Target, a bacterial DsbA family protein: MRDLSSAPPPDPGPDDHRRGSGAGEPIVMYADFTCPQCALAALELREAQAQTVFRHMAIASRHRRAVPLAQAAEAAGAQGRFWEFHDSLYEDQGRLDDPHLWERCRALGIDVERFEADRRAPQVAEKVREQTAAALRAGATGTPSFVVGGSLTAELPSAPGD

Starting design, a 90-residue minibinder: MSEEFEELIREIREFIREAEEEAPEDPEFKEELKKLSTQLELLLDFAMEEEEDGSGSEILDEIFKLIRETYDRLRERYREVKRRIRRRRR

A model of the two together, with the target as the first chain:
Amino acid sequence: MRDLSSAPPPDPGPDDHRRGSGAGEPIVMYADFTCPQCALAALELREAQAQTVFRHMAIASRHRRAVPLAQAAEAAGAQGRFWEFHDSLYEDQGRLDDPHLWERCRALGIDVERFEADRRAPQVAEKVREQTAAALRAGATGTPSFVVGGSLTAELPSAPGD
Amino acid sequence: MSEEFEELIREIREFIREAEEEAPEDPEFKEELKKLSTQLELLLDFAMEEEEDGSGSEILDEIFKLIRETYDRLRERYREVKRRIRRRRR
């Protein structure tokens, strides 16, 4: 039950990164790629094949790589590799510096020069800031935060029937 | 706005410190204080980044509004709990 004066976050839309074929409503996860709890949640959602929408909640003063990694993931997404890049980041959070991002690009068939240009695009920075602000407006107290049916929770939602 | 923001940060942090030290023994309020103070600290961190960046003025305005609304809610809740405890002591 949501008992906040905060504005609800946007419903999932066509511009969202979405995967999974599970039953029920999509689970929106607001997360950052430096967060260990987010890596655990992403793994659980993938193993359950839950319908998942990924959105950014990246605050640089909390995690200096959070914003650059969010922008990098958007650049990978522009080349059709968002979820592969997303998973690669969470599978090895010890190697998140730019040279290791470029290694991921090469392994995933992402053009590195285009990736470098795309991650710096103003509209990518704006998307990351707007999604982070939306999580904060909804009352998020940290990462990960989840939204199902417009309701925010800090606990990973269970599959339908739990 | 920067000077006003710095004063607001100081005011909010001082209030949180005082509330935590003097908080009534009320489990619901203590949980609410923890949630709202955590929210406020996140909002403050984000607002400081947006102010330094200088590119997200519309987002920054929205975040300042959220800071004030959340802080006002915390203050109101604190007053309500203190009044309830005074009535019980009658």

The site comprised a helical stretch of the target from Glu126 to Arg137, the following loop around Thr141, the Ile59–Arg62 segment and the N-terminus. The binder met it with helices 2 and 3. All structures and outcomes below were computed, and none was measured.

## Mutant 1

After E41T/L42R/D45N, predicted affinity was far lower than for the starting design. No reliable pose emerged. Binder Leu42 had rested against target Ile59, Arg62, Leu136 and Thr141, and Asp45 had paired with target Arg62. An arginine probably fitted poorly in this partly nonpolar spot beside another positive charge.

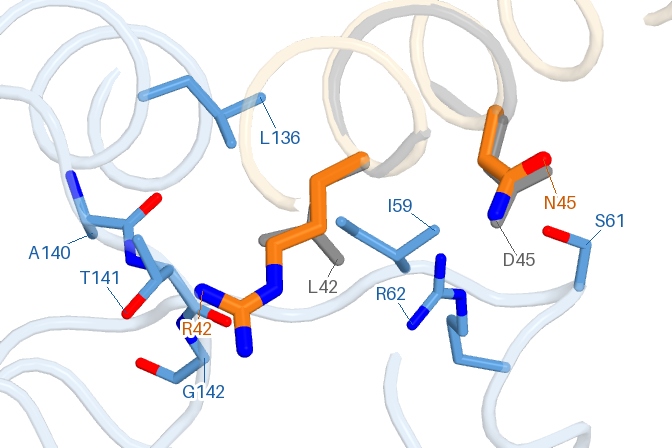
L42R/D45N laid onto the earlier pose near target Ile59, Arg62 and Leu136, with old side chains gray, new ones orange and target residues blue. Each close-up shows one of several predicted models, with close polar atoms joined by dashes; the text follows the consensus of the predictions, so the two can differ.

## Mutant 2

Under E49D/I59L/L66E, the modelled interface became much weaker. Binder Glu49 had hydrogen-bonded to target Ala60 and Ser61, binder Ile59 had lain against target Arg129 and Glu130, and Leu66 against target Arg137. Without a dependable pose, the cause remained unclear.

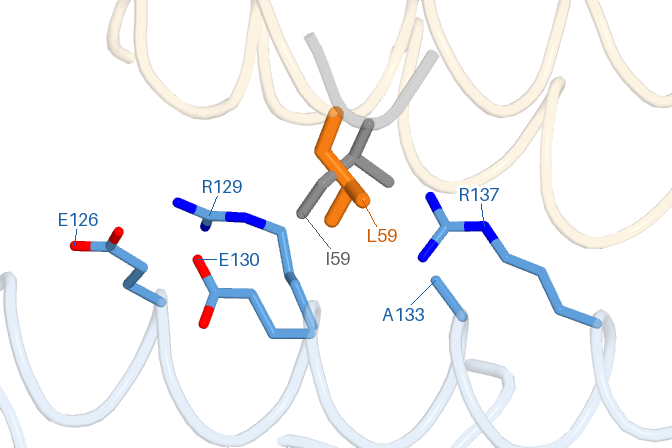
I59L beside target Arg129 and Glu130.

## Mutant 3

The E49D/I63M binder was predicted to be a far weaker hit than the starting design. It could not be placed with confidence. Binder Ile63 had touched target Ala133, where the longer methionine may have fitted badly, though its effect was not isolated.

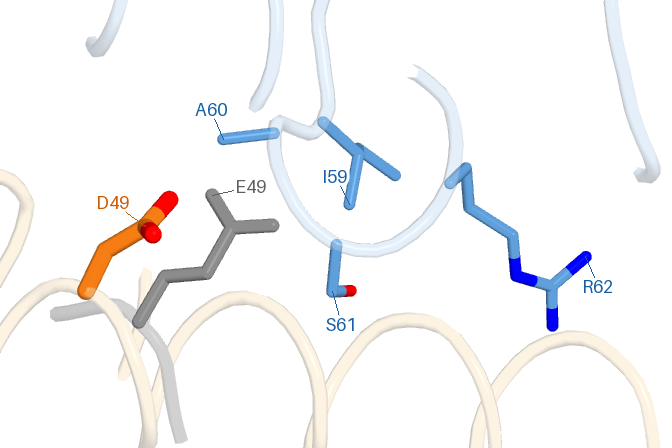
E49D laid onto the earlier pose near target Ala60 and Ser61.

## Mutant 4

Q39M/E49K/E50S made for a worse binder in the prediction. Binder Met39 traded target Gly139 for Leu4 and Thr141. Lys49 lost the hydrogen bonds to target Ala60 and Ser61, and Ser50 the salt bridge to target Arg129, suggesting that acids suited this end of helix 2.

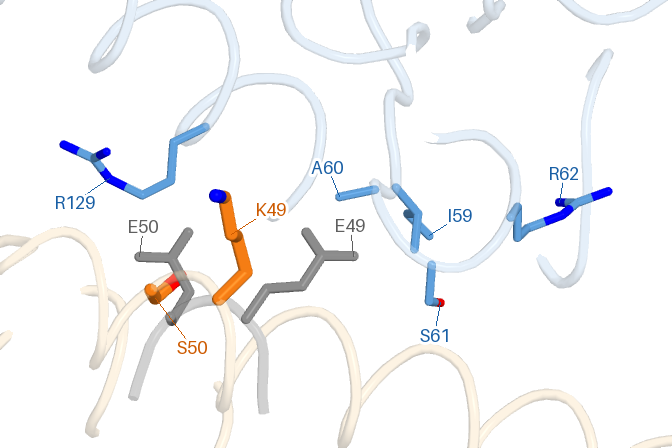
E49K/E50S with target Ala60, Ser61 and Arg129.

## Mutant 5

K35Y/F46M/I63V was computed to be detrimental. Binder Tyr35 gained a hydrogen bond to the target Gly139 backbone, but Met46 exchanged target Ile59 for Arg129, and Val63 lost target Ala133. Smaller side chains at 46 and 63 may have loosened the nonpolar packing.

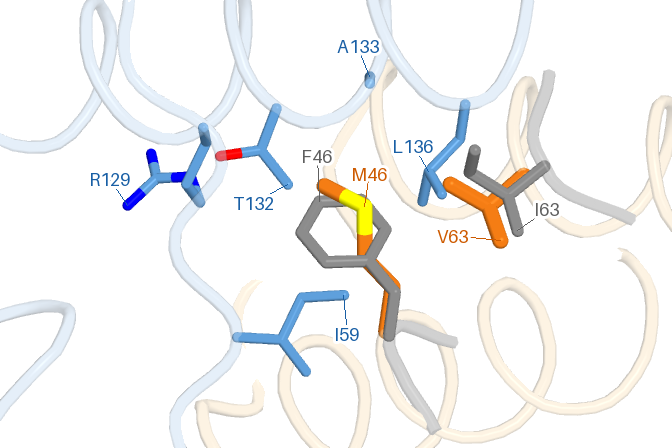
F46M/I63V with target Ile59, Ala133 and Leu136.

## Mutant 6

Predicted binding worsened with T38V/D45I. Binder Val38 still met target Thr141, whereas Ile45 only grazed the target, and both the position 45 salt bridge and the Leu42 contact with target Arg62 disappeared. A branched hydrocarbon may have suited this polar edge poorly.

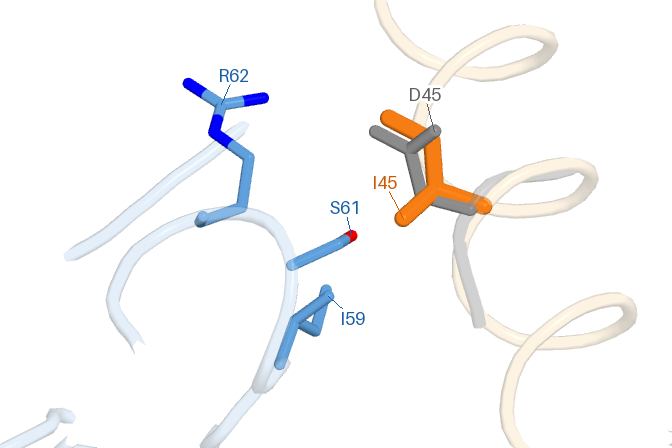
D45I near target Ile59, Ser61 and Arg62.

## Mutant 7

After D45I/E49V, computed affinity was lower. Binder Ile45 leaned on target Ile59 instead of pairing with Arg62, while Val49 left the interface. Valine's side chain cannot accept the hydrogen bonds that target Ala60 and Ser61 had offered, a plausible contributor to the decline.

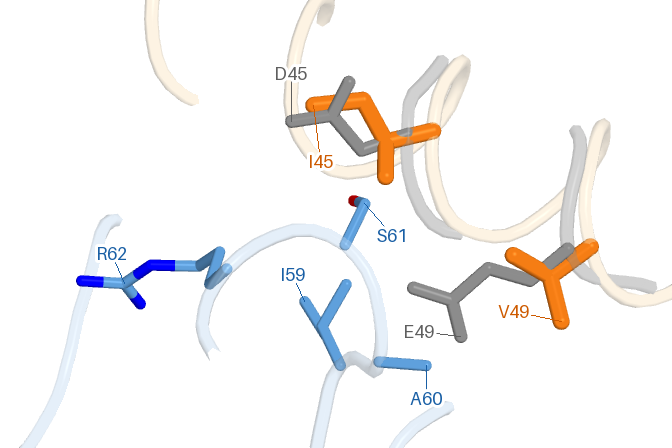
D45I/E49V near the target segment from Ile59 to Arg62.

## Mutant 8

Under D45N/I63W, the predicted interface weakened greatly. Binder Asn45 swapped the salt bridge for a hydrogen bond to target Ser61. Trp63 spread over target Ala133, Leu136 and Arg137, but binder Leu43 and Ile59 each lost a contact, perhaps because the large ring crowded them.

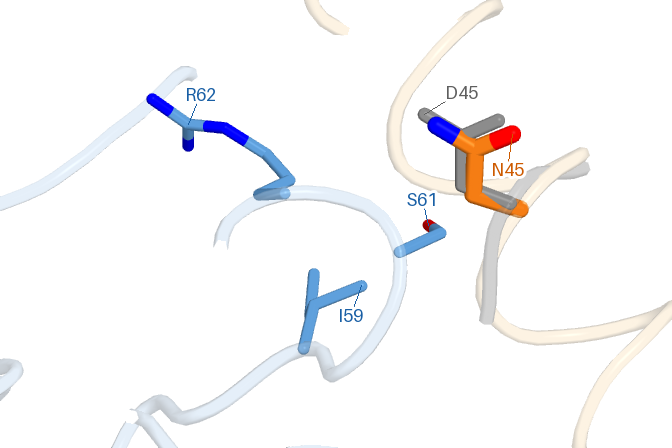
D45N near target Ser61 and Arg62.

## Mutant 9

The K35R/E49D binder was a stronger predicted hit than the starting design, and it was carried forward. Binder Arg35, like the lysine, only brushed target Thr141. Asp49 kept the hydrogen bonds to target Ala60 and Ser61 and packed against Ser61 instead of Ile59, while Asp45 gained packing with target Arg62. The shorter acid may have seated this edge more snugly, which would implicate its companion replacements in mutants 2 and 3.

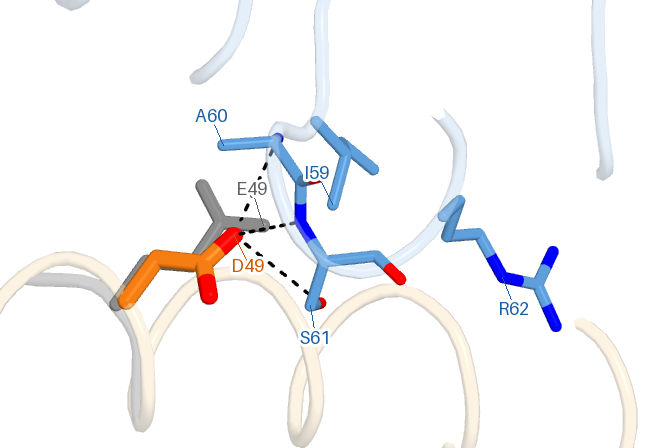
E49D with target Ala60 and Ser61.

## Mutant 10

D45E/F46D/S55A made for a far worse predicted binder than the best design so far. No credible pose was found. Binder Phe46 had covered target Ile59, Thr132, Ala133 and Leu136, and burying a carboxylate on that largely nonpolar surface would probably be costly.

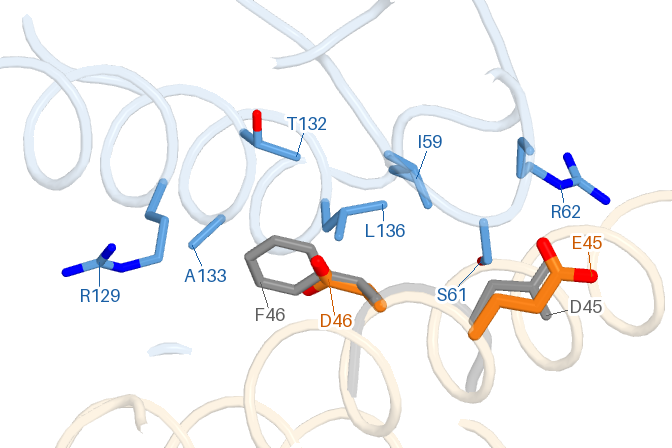
D45E/F46D laid onto the earlier pose near target Arg62, Ala133 and Leu136.

## Mutant 11

Q39L/L60H was predicted to be highly detrimental. The pose was uncertain. Binder Gln39 had lain against target Gly139, whereas Leu60 had no stable target contact, so any harm from the histidine may have come through the binder's own fold.

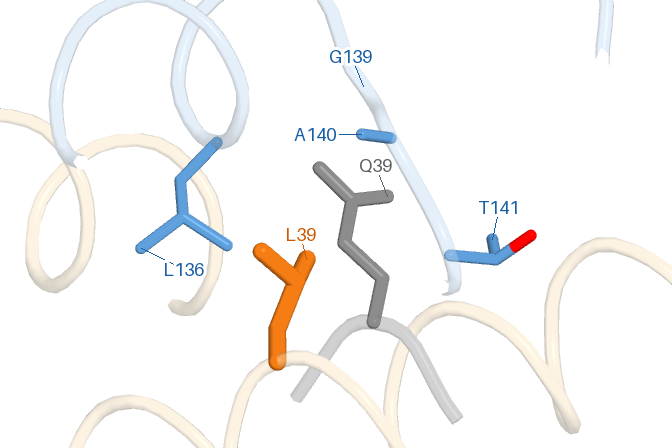
Q39L laid onto the earlier pose near target Leu136 and Gly139.

## Mutant 12

Modelled binding worsened sharply with L43D/F46L/R73F. No trustworthy pose remained. Binder Leu43 and Phe46 had both packed against target Leu136, so adding a charge and removing a ring plausibly spoiled the same patch. Arg73 had only skimmed target Ser5.

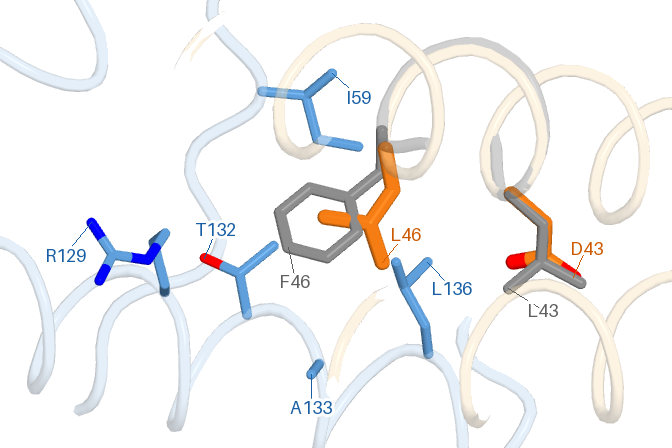
L43D/F46L laid onto the earlier pose near target Ala133 and Leu136.

## Mutant 13

After D53E/S55K/L66E, predicted affinity was higher, and all three replacements were retained alongside K35R/E49D. Binder Glu53 stayed off the target, and Lys55 just reached target Arg129. Glu66 lay against target Arg137 as the leucine had, and binder Glu62 and Ile63 now packed there too, although Phe46 lost target Ile59 and Asp49 its packing with target Ala60. Extra negative charge near Arg137 may have helped, but Glu66 formed no salt bridge and was not tested alone.

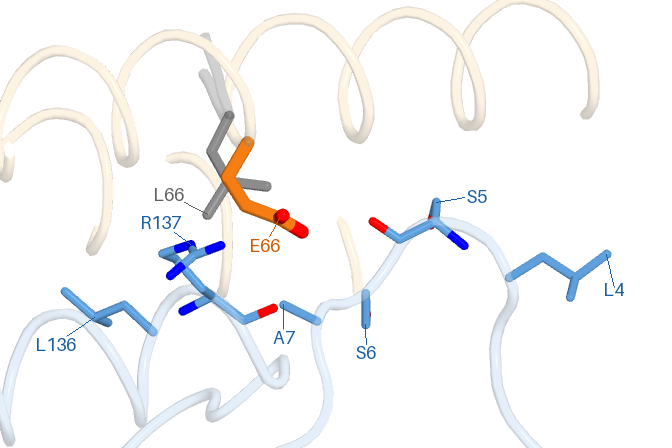
L66E with target Leu136 and Arg137.

## Mutant 14

Under E41V/E62A, the modelled interface became neither clearly stronger nor weaker, and the replacements were not kept. Binder Val41 lost a marginal contact with target Arg62. Ala62 still touched target Arg137 without a salt bridge, and binder Arg73 lost its pairing with target Asp3. Both ion pairs therefore appeared dispensable.

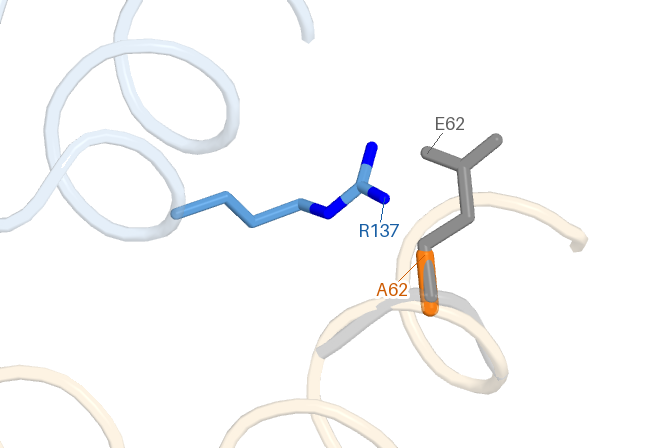
E62A beside target Arg137.

## Mutant 15

The Q39L/I59L/I63M binder was a far weaker predicted hit than the best design so far. The pose shifted, and Leu39 lacked the hydrogen bond that Gln39 had by then formed with the target Leu136 backbone. Binder Leu59 left target Arg129 and Glu130, and Met63 moved from target Ala133 and Arg137 to Leu4 and Leu136. Each replacement had already appeared in a poorly faring mutant, so blame could not be apportioned.

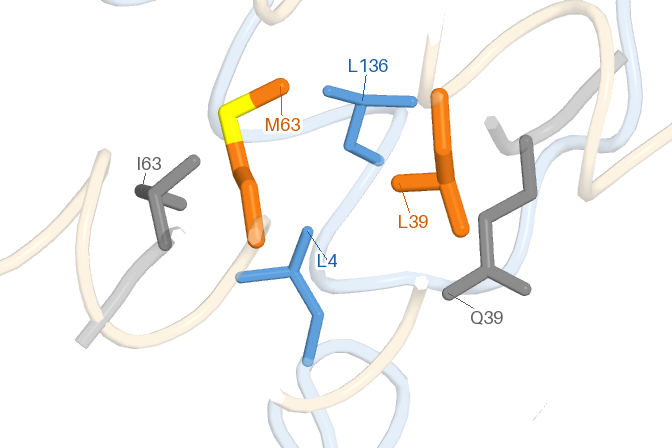
Q39L/I63M with target Leu4 and Leu136, the old binder laid onto the new pose.

## Mutant 16

L42G/E66L made for a much worse modelled binder. Binder Gly42 retained only a trace of the leucine's packing, the restored Leu66 only grazed target Arg137, and the binder moved on the site. Glycine probably left a gap and destabilized helix 2.

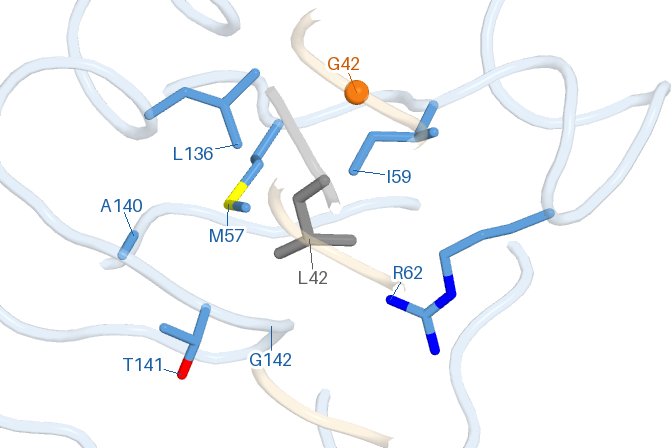
L42G near target Ile59, Arg62, Leu136 and Thr141.

## Mutant 17

R13E/Q39L was computed to be strongly detrimental. Binder position 13 made no lasting target contact before or after. Leu39 again touched target Leu136 without a hydrogen bond, and in the displaced pose binder Thr38 and Leu42 lost contacts. Q39L was common to three large declines, suggesting that the glutamine helped set the binder's position.

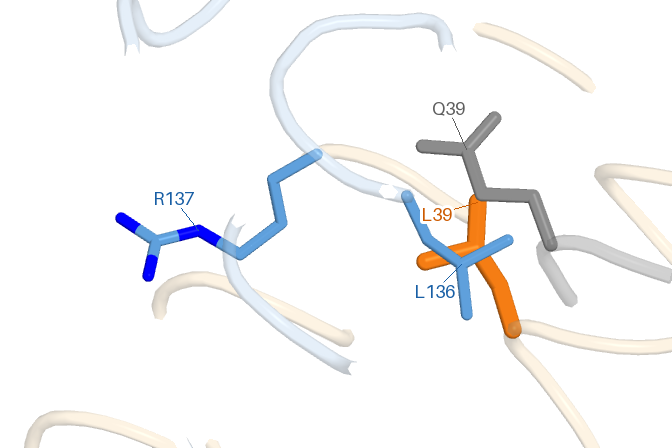
Q39L with target Leu136 and Arg137, the old binder laid onto the new pose.

## Mutant 18

Predicted binding roughly held with L44M/D45A/R89E, and the best design so far was retained. Binder positions 44 and 89 stayed clear of the target. Ala45 gave up the salt bridge, and Leu42 its packing, with target Arg62. Losing these contacts was thus probably insufficient to explain the earlier declines involving position 45.

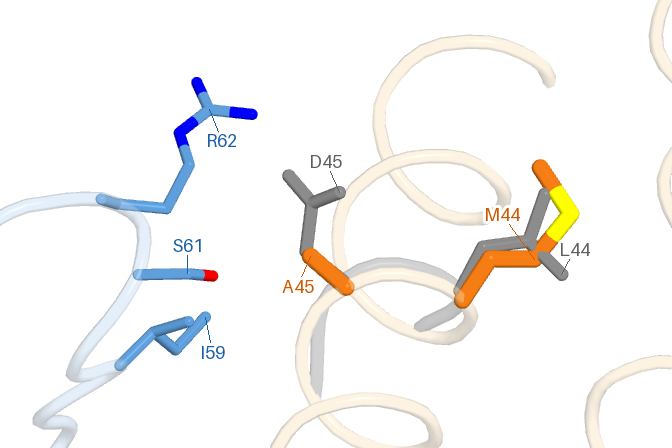
L44M/D45A near target Ile59, Ser61 and Arg62.

## Final design

The best design overall was mutant 13, carrying K35R/E49D/D53E/S55K/L66E. It was predicted to bind far better than the starting design, with a confidently modelled interface.

Final sequence: MSEEFEELIREIREFIREAEEEAPEDPEFKEELKRLSTQLELLLDFAMDEEEEGKGSEILDEIFKEIRETYDRLRERYREVKRRIRRRRR

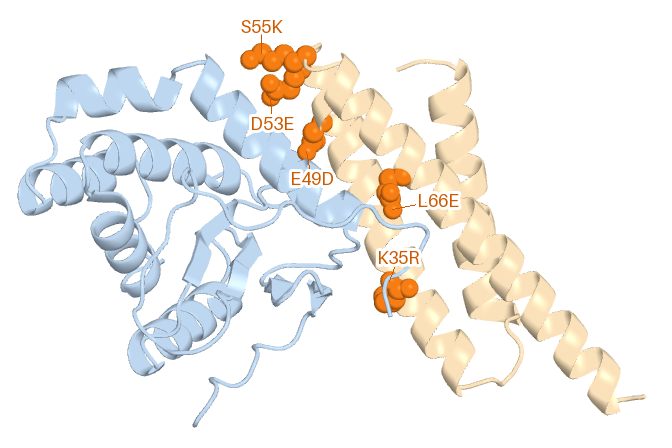
The final complex, with the target pale blue, the binder pale orange and side chains that differ from the start as orange spheres.

The predictions favored a nonpolar center of binder Leu42, Leu43 and Phe46 around target Leu136, supported by binder Ile59 and Ile63 along the target helix from Arg129 to Arg137. Around it, they favored glutamine at binder position 39 to bond with the target backbone, a short acid at 49 for target Ala60 and Ser61, and glutamates at 50 and 66 by target Arg129 and Arg137. The salt bridges from binder positions 45, 62 and 73 seemed optional.

The predictions disfavored mutants with charge or glycine in the nonpolar center, leucine at binder position 39 or 59, isoleucine at 45, lysine or valine at 49, or a resized side chain at 63. Because replacements always came in groups, these single-position preferences remain inferences.